# Nanobody mutations at the interface with a DUF1488 protein

The target is a DUF1488 domain-containing protein from Hyphomicrobiales.

Target sequence: MTIQFPNESRYYDAALHAVRFPGHDGAMDAPFFVDEDALKQIQPGTGSDEAGLLDAFDLSREKIHTAAARV

Starting nanobody, numbered sequentially along the chain: QVQLQESGGGLVQAGGSLRLSCAASGSISSAYAVTWYRQAPGKQREWVATMYRSGNINYASSVEGRFTLSRDNAKNTVYLQMNSLKPEDTAVYYCNLEQGYDDYWGQGTQVTVSS

Folding the sequences together gives this model.
């Protein structure tokens, strides 16, 4: 089963303090999450608020999608 | 290709100010985030400040309130205004442009703060 990310949308999930983004396995969409700690590993300057997490995600979307497809 | 050149470094007394510039050979579009890093002798490279595509700017806690990052798109130049400099700010300062997998660095400019 191959996960792809044709939908480039994302939004902040306050309950998880993470960025939620959709993946697709060929049949249906599934949610994926990247939290503040993971974003800071990619982007040291990641802000801790909603806008900071979204800014870091948007800058690194391609890298995050690539990493998520491997799991 | 984007080539970056940092300038404005030098020797300054503690409490003084410097303004670093990072000039790009091509257009600095709003698609790139701009980051300053610094590296002191014998230490790991340290993140200093990032301006994201949204215009939001984050600073390392060690420099917040003293350093200000700004951009002049007409001049394809980014500035780091450094005020209230301390000896621990002594380092080579590097400018970085990033967008996804694109990653461009300058060669660095030396900042030395004497006590």
């Amino acid at each position: 089963m191959t996960i792809q990310f044709p939908n480039e949308s994302r939004y902040y999930d306050a309950a998880l303090h993470a960025v939620r983004f959709p993946g697709h396995d060929g049949a249906m969409d599934a949610p994926f999450f990247v939290d503040e700690d993971a974003l800071k590993q990619i982007q040291p300057g990641t802000g801790s608020d909603e806008a900071g997490l979204l800014d870091a995600f948007d800058l690194s979307r391609e890298k995050i999608h690539t990493a998520a497809a491997r799991v | 290709q984007v080539q970056l050149q940092e300038s404005g470094g030098g020797l300054v007394q503690a409490g003084g100010s410097l303004r670093l510039s990072c000039a790009a050979s091509g257009s600095i579009s709003s698609a790139y985030a701009v980051t300053w890093y610094r590296q002191a002798p014998g230490k790991q490279r340290e993140w200093v400040a990032t301006m994201y595509r949204s215009g939001n700017i984050n600073y390392a806690s060690s420099v917040e309130g003293r350093f200000t990052l700004s951009r002049d798109n007409a001049k394809n130049t980014v500035y780091l205004q450094m005020n209230s400099l301390k000896p621990e700010d002594t380092a080579v300062y590097y400018c970085n442009l990033e967008q996804g997998y694109d990653d461009y660095w300058g060669q660095g400019t030396q900042v030395t703060v004497s006590s």

All structures and binding changes here are computed predictions, and none is confirmed by measurement.

## The CDR loops and the target's helical surface

Trial 1 makes A33S+G100S, best thought of as a predicted downgrade from the starting design, which is the first reference. In that design, A33 in CDR1 rests against target L59, while the backbone of G100 in CDR3 hydrogen-bonds to target L59 and K63. The variant cannot be placed reliably on the target. A polar hydroxyl may suit the leucine poorly, or serine may restrict a backbone that needs glycine's freedom, but the two effects are not separated.

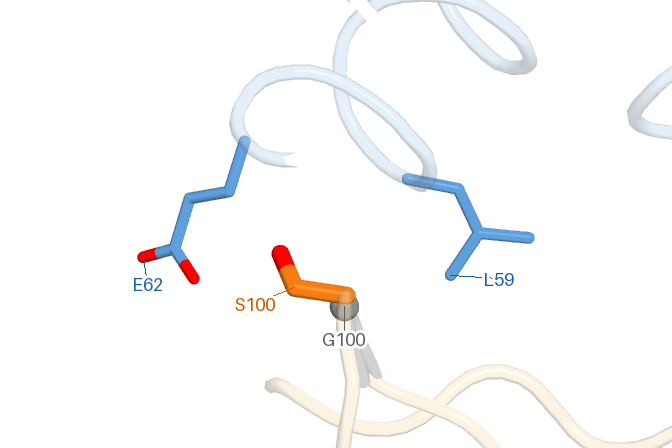
G100S is shown with target L59 and E62, with the old side chain in gray, the new one in orange and target residues in blue. In every panel, a dashed line is a polar contact in that particular model; some don't hold up in repeat predictions, and the text doesn't count them.

Given N56A in trial 2, the variant is expected to fall short of the reference in binding. The amide of N56 in CDR2 hydrogen-bonds to target D55, which alanine's methyl group cannot do. The variant's pose is uncertain, but this single mutation suggests that the aspartate needs its polar partner.

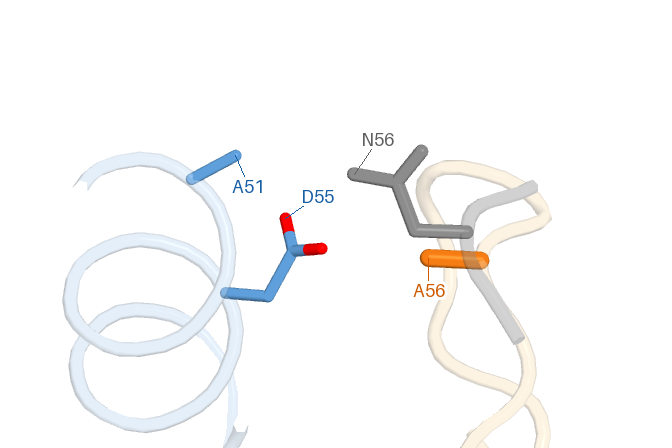
N56A is shown with target A51 and D55.

In trial 3, T50I+Y52R is predicted to weaken binding greatly. In CDR2, T50 only grazes target G45, whereas Y52 hydrogen-bonds to the G45 backbone and packs against target D55 and L59. No dependable pose emerges for the variant. Arginine replaces a flat ring with a flexible, charged chain and isoleucine adds bulk nearby, so either could disturb the packing.

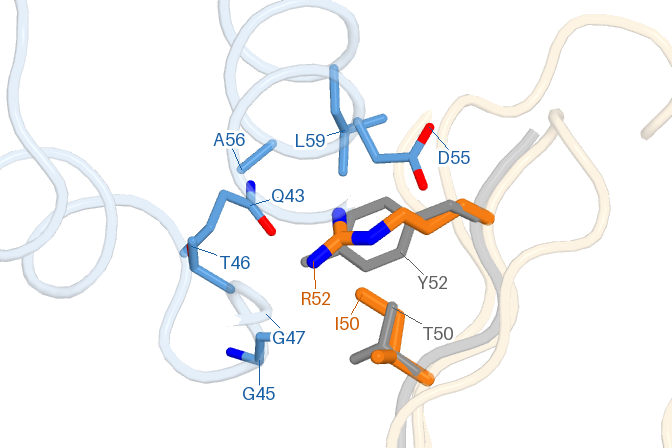
T50I+Y52R is laid onto the earlier design's pose, with target Q43, G45, D55 and L59 among the residues drawn.

Under E98H+D103E in trial 4, interaction with the target is predicted to be strongly disfavored. E98 in CDR3 hydrogen-bonds to target Q43 and forms a salt bridge with target K63, while D103 has no lasting contact in this reference. The variant's placement is unresolved. Losing the negative charge at position 98 is a plausible cause, although the longer acid at 103 may contribute.

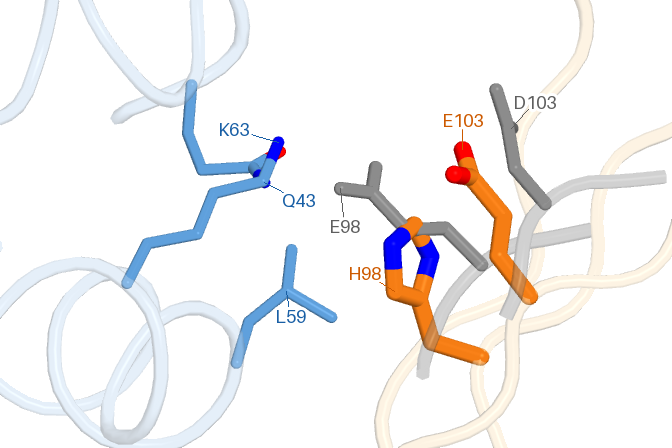
E98H+D103E is shown with target Q43, L59 and K63.

Trial 5 makes A33G, which counts as a large predicted upgrade to binding. Without its methyl group, position 33 only brushes target L59. Y52 gains packing against target A56, and R53 gains packing against L59 and a salt bridge with target E62. In exchange, G100 loses its backbone hydrogen bond to L59, and Y101 leaves target K63. The extra room appears to let CDR2 settle more closely on the helical surface. The A33G variant becomes the reference.

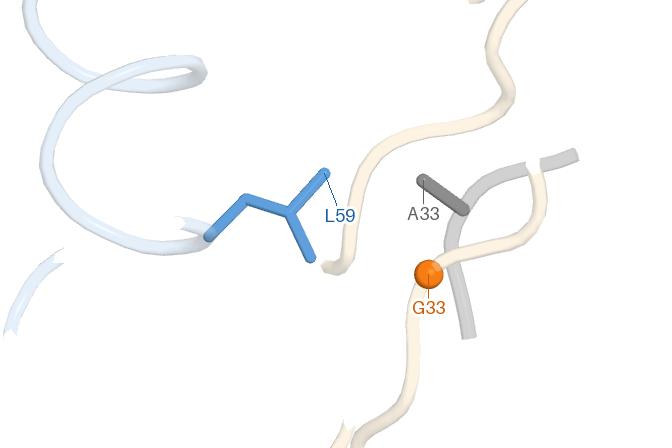
A33G is shown with target L59.

## CDR2 and its neighbors

Given Y52F in trial 6, the variant is expected to roughly equal the reference in binding. Removing the hydroxyl removes the hydrogen bond to the backbone of target G45. The ring still packs against target D55, A56 and L59, and now also against Q43 and G45. The ring therefore seems to matter more than the hydroxyl. The reference retains Y52.

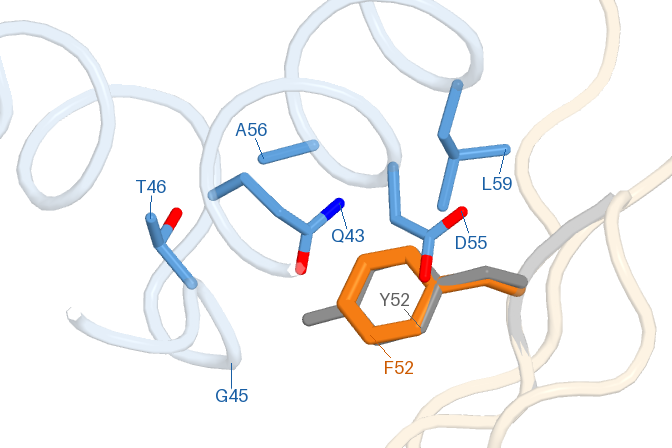
Y52F is shown with target Q43, G45, D55, A56 and L59.

In trial 7, N58F is predicted to weaken binding. N58 in CDR2 hydrogen-bonds to the backbone of target G45, whereas phenylalanine lies against target G47 and G52. The salt bridge between binder R53 and target E62 also disappears. Glycine-rich loops expose backbone polar groups, and nonpolar packing here apparently does not replace a well-placed amide.

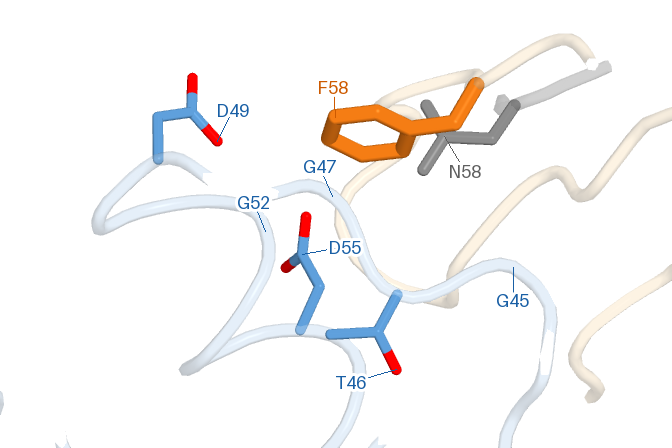
N58F is shown with target G45, G47, G52 and D55.

Under S54Y in trial 8, the predicted interaction is strongly disfavored. S54 in CDR2 hydrogen-bonds to target D55, but tyrosine finds no stable contact. A new hydrogen bond from binder E98 to target S60 does not compensate. Both side chains carry a hydroxyl, so the likely difference is geometry: serine holds its hydroxyl close to the backbone, within reach of the aspartate.

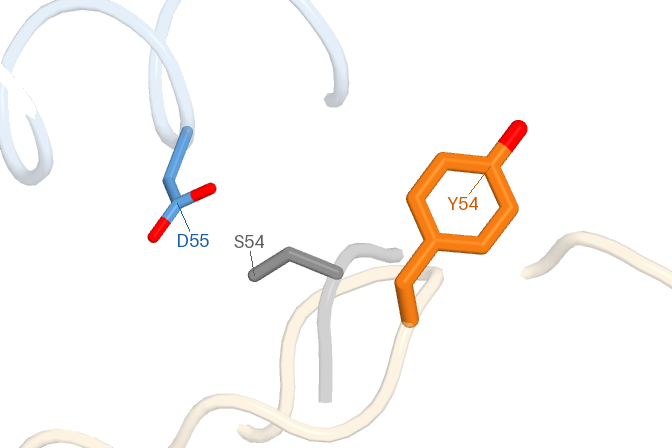
S54Y is shown with target D55.

Trial 9 makes G33L+Y52Q, a large predicted downgrade to binding. In the reference, G33 leaves room beside target L59, and Y52 spans target G45, D55, A56 and L59. The variant has no trustworthy pose. Leucine may crowd the space that A33G opened, and glutamine lacks the ring's broad packing surface, but neither is tested alone.

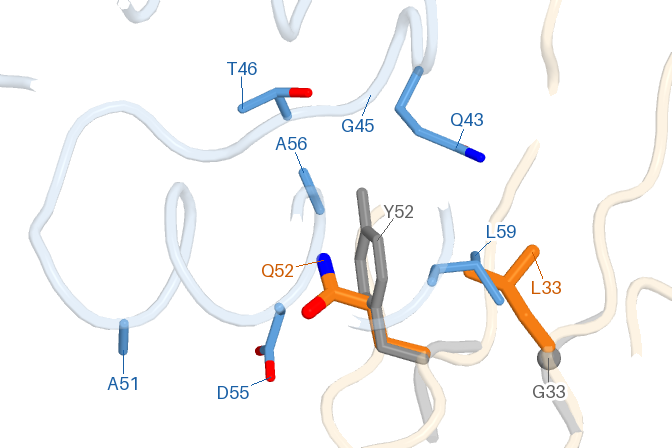
G33L+Y52Q is laid onto the earlier design's pose, with target G45, D55, A56 and L59 among the residues drawn.

Given R53K+Y101F in trial 10, the variant is expected to bind about as well as the reference. Like arginine, K53 in CDR2 hydrogen-bonds to the backbone of target D58 and packs against D58 and L59. It loses the salt bridge with target E62, but also the close approach to the like-charged target R61, and these changes may offset each other. F101 in CDR3 keeps tyrosine's packing against E62 and adds target T66. Neither mutation is carried forward from this trial.

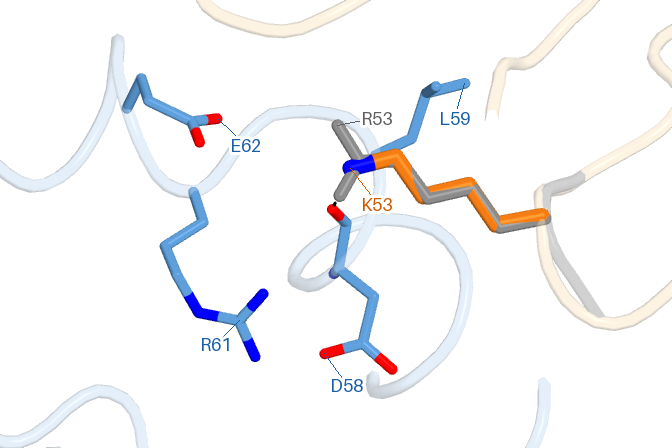
R53K is shown with target D58, L59, R61 and E62.

In trial 11, Y52F+Y101G is predicted to strengthen binding. F52 again exchanges the hydrogen bond to target G45 for wider packing. G101 gives up the ring's contact with target E62 and only skims E62 and K63. Meanwhile, binder R53 gains a hydrogen bond to the backbone of target L59, and E98 gains a hydrogen bond and packing with target S60. Because Y52F alone is neutral on the same reference, the gain points to Y101G or to the combination, perhaps by letting CDR3 adjust. Both mutations enter the reference.

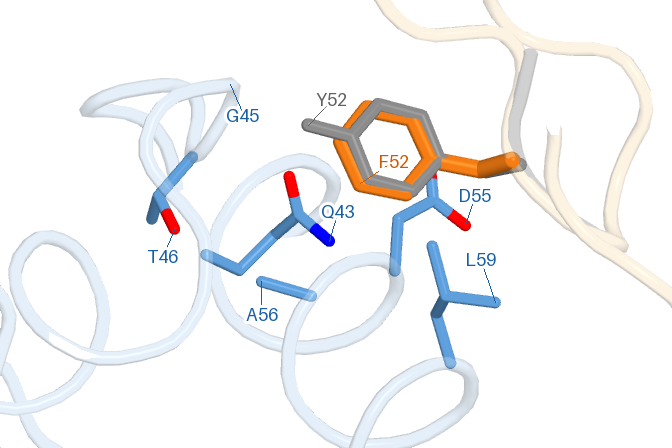
Y52F is shown with target Q43, G45, D55, A56 and L59.

Under G33Y+N58V in trial 12, interaction with the target is expected to be heavily disfavored. Tyrosine puts a large ring where glycine leaves space beside target L59, and valine cannot reproduce the hydrogen bond from N58 to target G45. The variant's binding mode is uncertain. Both explanations agree with earlier trials at these positions, though their shares are unknown.

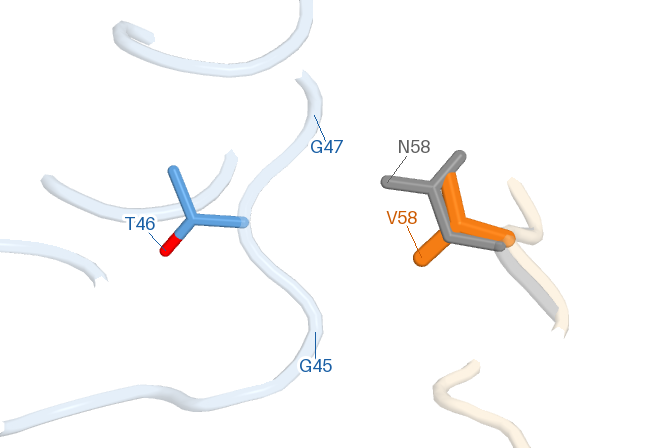
N58V is laid onto the earlier design's pose, with target G45, T46 and G47.

Trial 13 makes F52W+S54W, which amounts to a large predicted downgrade. In the reference, F52 fits between the target's Q43–G45 loop and its D55, A56 and L59, while S54 hydrogen-bonds to D55. The variant cannot be positioned with confidence. Two indole rings may overfill this area, and the loss of serine could be enough by itself, as S54Y suggests. Tryptophan at position 52 therefore cannot be judged separately.

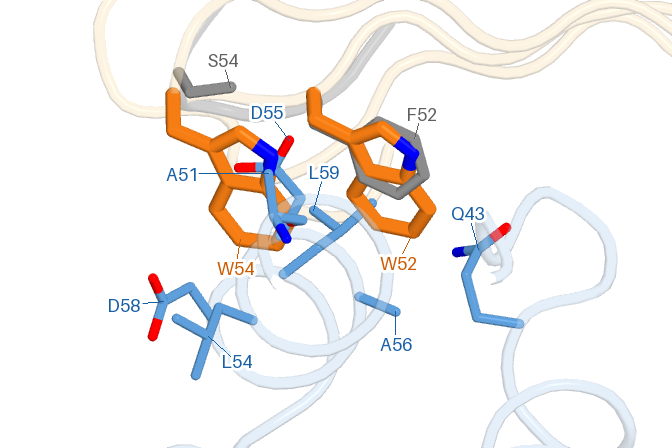
F52W+S54W is laid onto the earlier design's pose, with target Q43, D55, A56 and L59 among the residues drawn.

Given T50S+R53K in trial 14, the variant is expected to surpass the reference in binding. T50 lightly touches target Q43, G45 and L59, while serine grazes only G45. K53 keeps the packing against target D58 and L59 and the hydrogen bond to the D58 backbone. It loses the bonds to target L59 and E62, along with the unfavorable proximity to R61. Binder F52 also stops packing against Q43 and G45, and E98 against L59. Relief of crowding or charge repulsion is possible, but these mostly lost contacts do not explain the gain, and neither mutation is isolated. Both are carried forward.

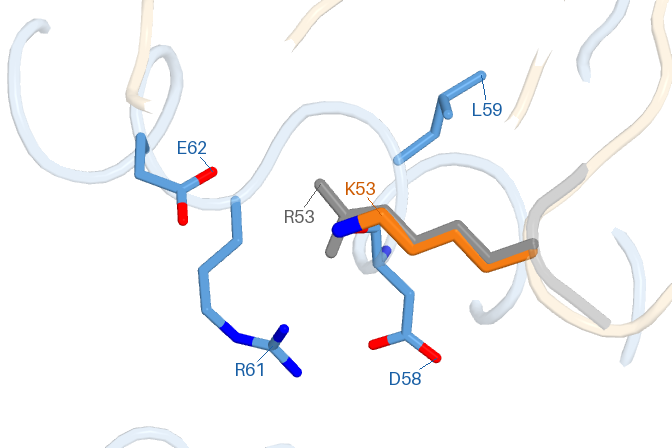
R53K is shown with target D58, L59, R61 and E62.

## CDR3 and the polar contacts of CDR2

In trial 15, D103W is predicted to weaken binding sharply. In the current reference, both D103 and E98 of CDR3 form salt bridges with target K63. Tryptophan packs against that lysine but cannot pair with its charge, and E98 loses its own salt bridge and packing there. Binder F52 regains target G45 and E98 regains target L59, without making up the loss. The lysine appears to prefer acidic partners to an aromatic surface.

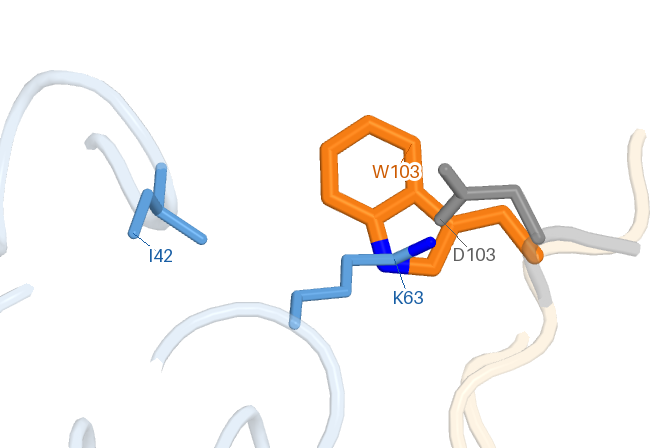
D103W is shown with target I42 and K63.

Under E98S in trial 16, the predicted interaction is strongly disfavored. Glutamate hydrogen-bonds to target Q43 and S60, packs against S60 and K63, and forms a salt bridge with K63. Serine only packs against target L59. This single mutation suggests that position 98 needs reach and negative charge to link the target's loop and helical surface, consistent with trial 4.

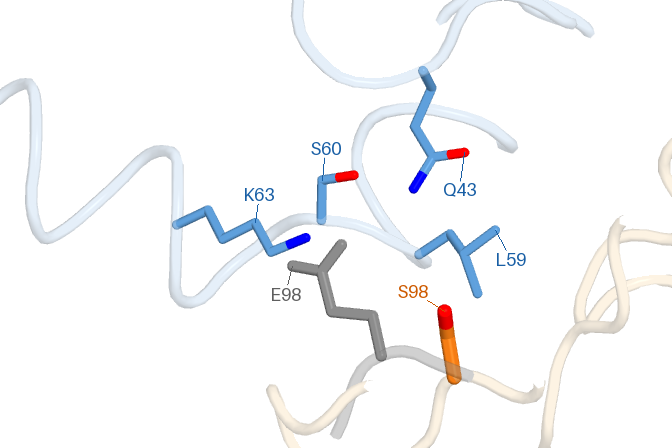
E98S is shown with target Q43, L59, S60 and K63.

Trial 17 makes N58H+G101D, a large predicted downgrade to binding. H58 loses the hydrogen bond to target G45 and makes only faint contact with G45 and G47, so polarity alone seems insufficient here. D101 packs against target E62, bringing like charges together. Binder E98 loses its hydrogen bond to target S60 and its packing against S60 and K63, although it gains L59 and F52 gains G45. Either mutation could account for the decline.

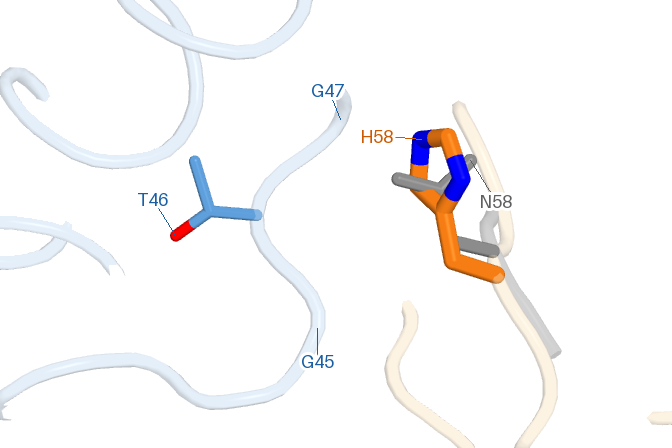
N58H+G101D is shown at position 58, with target G45, T46 and G47.

Given S54P+G100N in trial 18, the variant is expected to fall far short of the reference in binding. Proline loses serine's hydrogen bond to target D55 and has no persistent contact. Neighboring K53 loses its hold on target D58 and L59, while F52 gains packing against the target loop at Q43, G45 and T46. N100, like glycine, only brushes target E62. The changes suggest that proline displaces CDR2, though a contribution from G100N cannot be excluded.

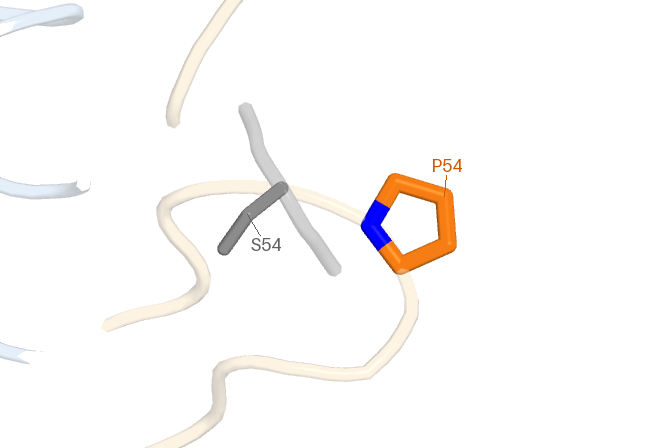
S54P is shown with the old binder laid onto the new pose and no target residue close enough to draw.

## The whole interface

The best design is the trial 14 variant, which carries A33G+T50S+Y52F+R53K+Y101G. It is predicted to bind far better than the starting design, and its interface is modelled with confidence.

Final sequence: QVQLQESGGGLVQAGGSLRLSCAASGSISSAYGVTWYRQAPGKQREWVASMFKSGNINYASSVEGRFTLSRDNAKNTVYLQMNSLKPEDTAVYYCNLEQGGDDYWGQGTQVTVSS

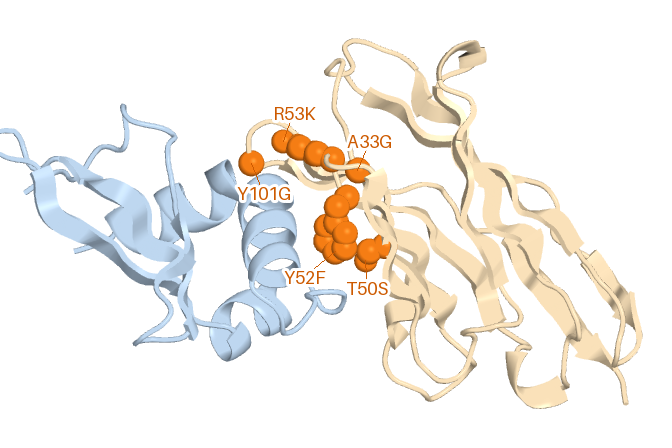
The final complex is shown with the target in pale blue, the binder in pale orange and the side chains that differ from the start as orange spheres.

The predictions favor a binder that combines compact packing with precisely placed polar groups. A phenylalanine or tyrosine ring at binder position 52 covers target D55, A56 and L59. Lysine or arginine at 53 lies along target D58 and L59 and bonds to the D58 backbone. Short hydrogen-bond donors, S54 and N56, serve target D55, while the N58 amide meets the backbone of target G45. Framework W47 packs against target P44 and G45, although no trial varies it. In CDR3, the acids E98 and D103 pair with target K63, and E98 also reaches target Q43 and S60.

Around these contacts, the predictions favor small residues: glycine at binder position 33 most clearly, and glycine at 101 and serine at 50 as parts of paired mutations. They argue against removing either CDR3 acid or replacing the polar residues at 54, 56 and 58. With less certainty, they also argue against bulk at 33, a nonaromatic residue at 52, and an acid at 101 facing target E62.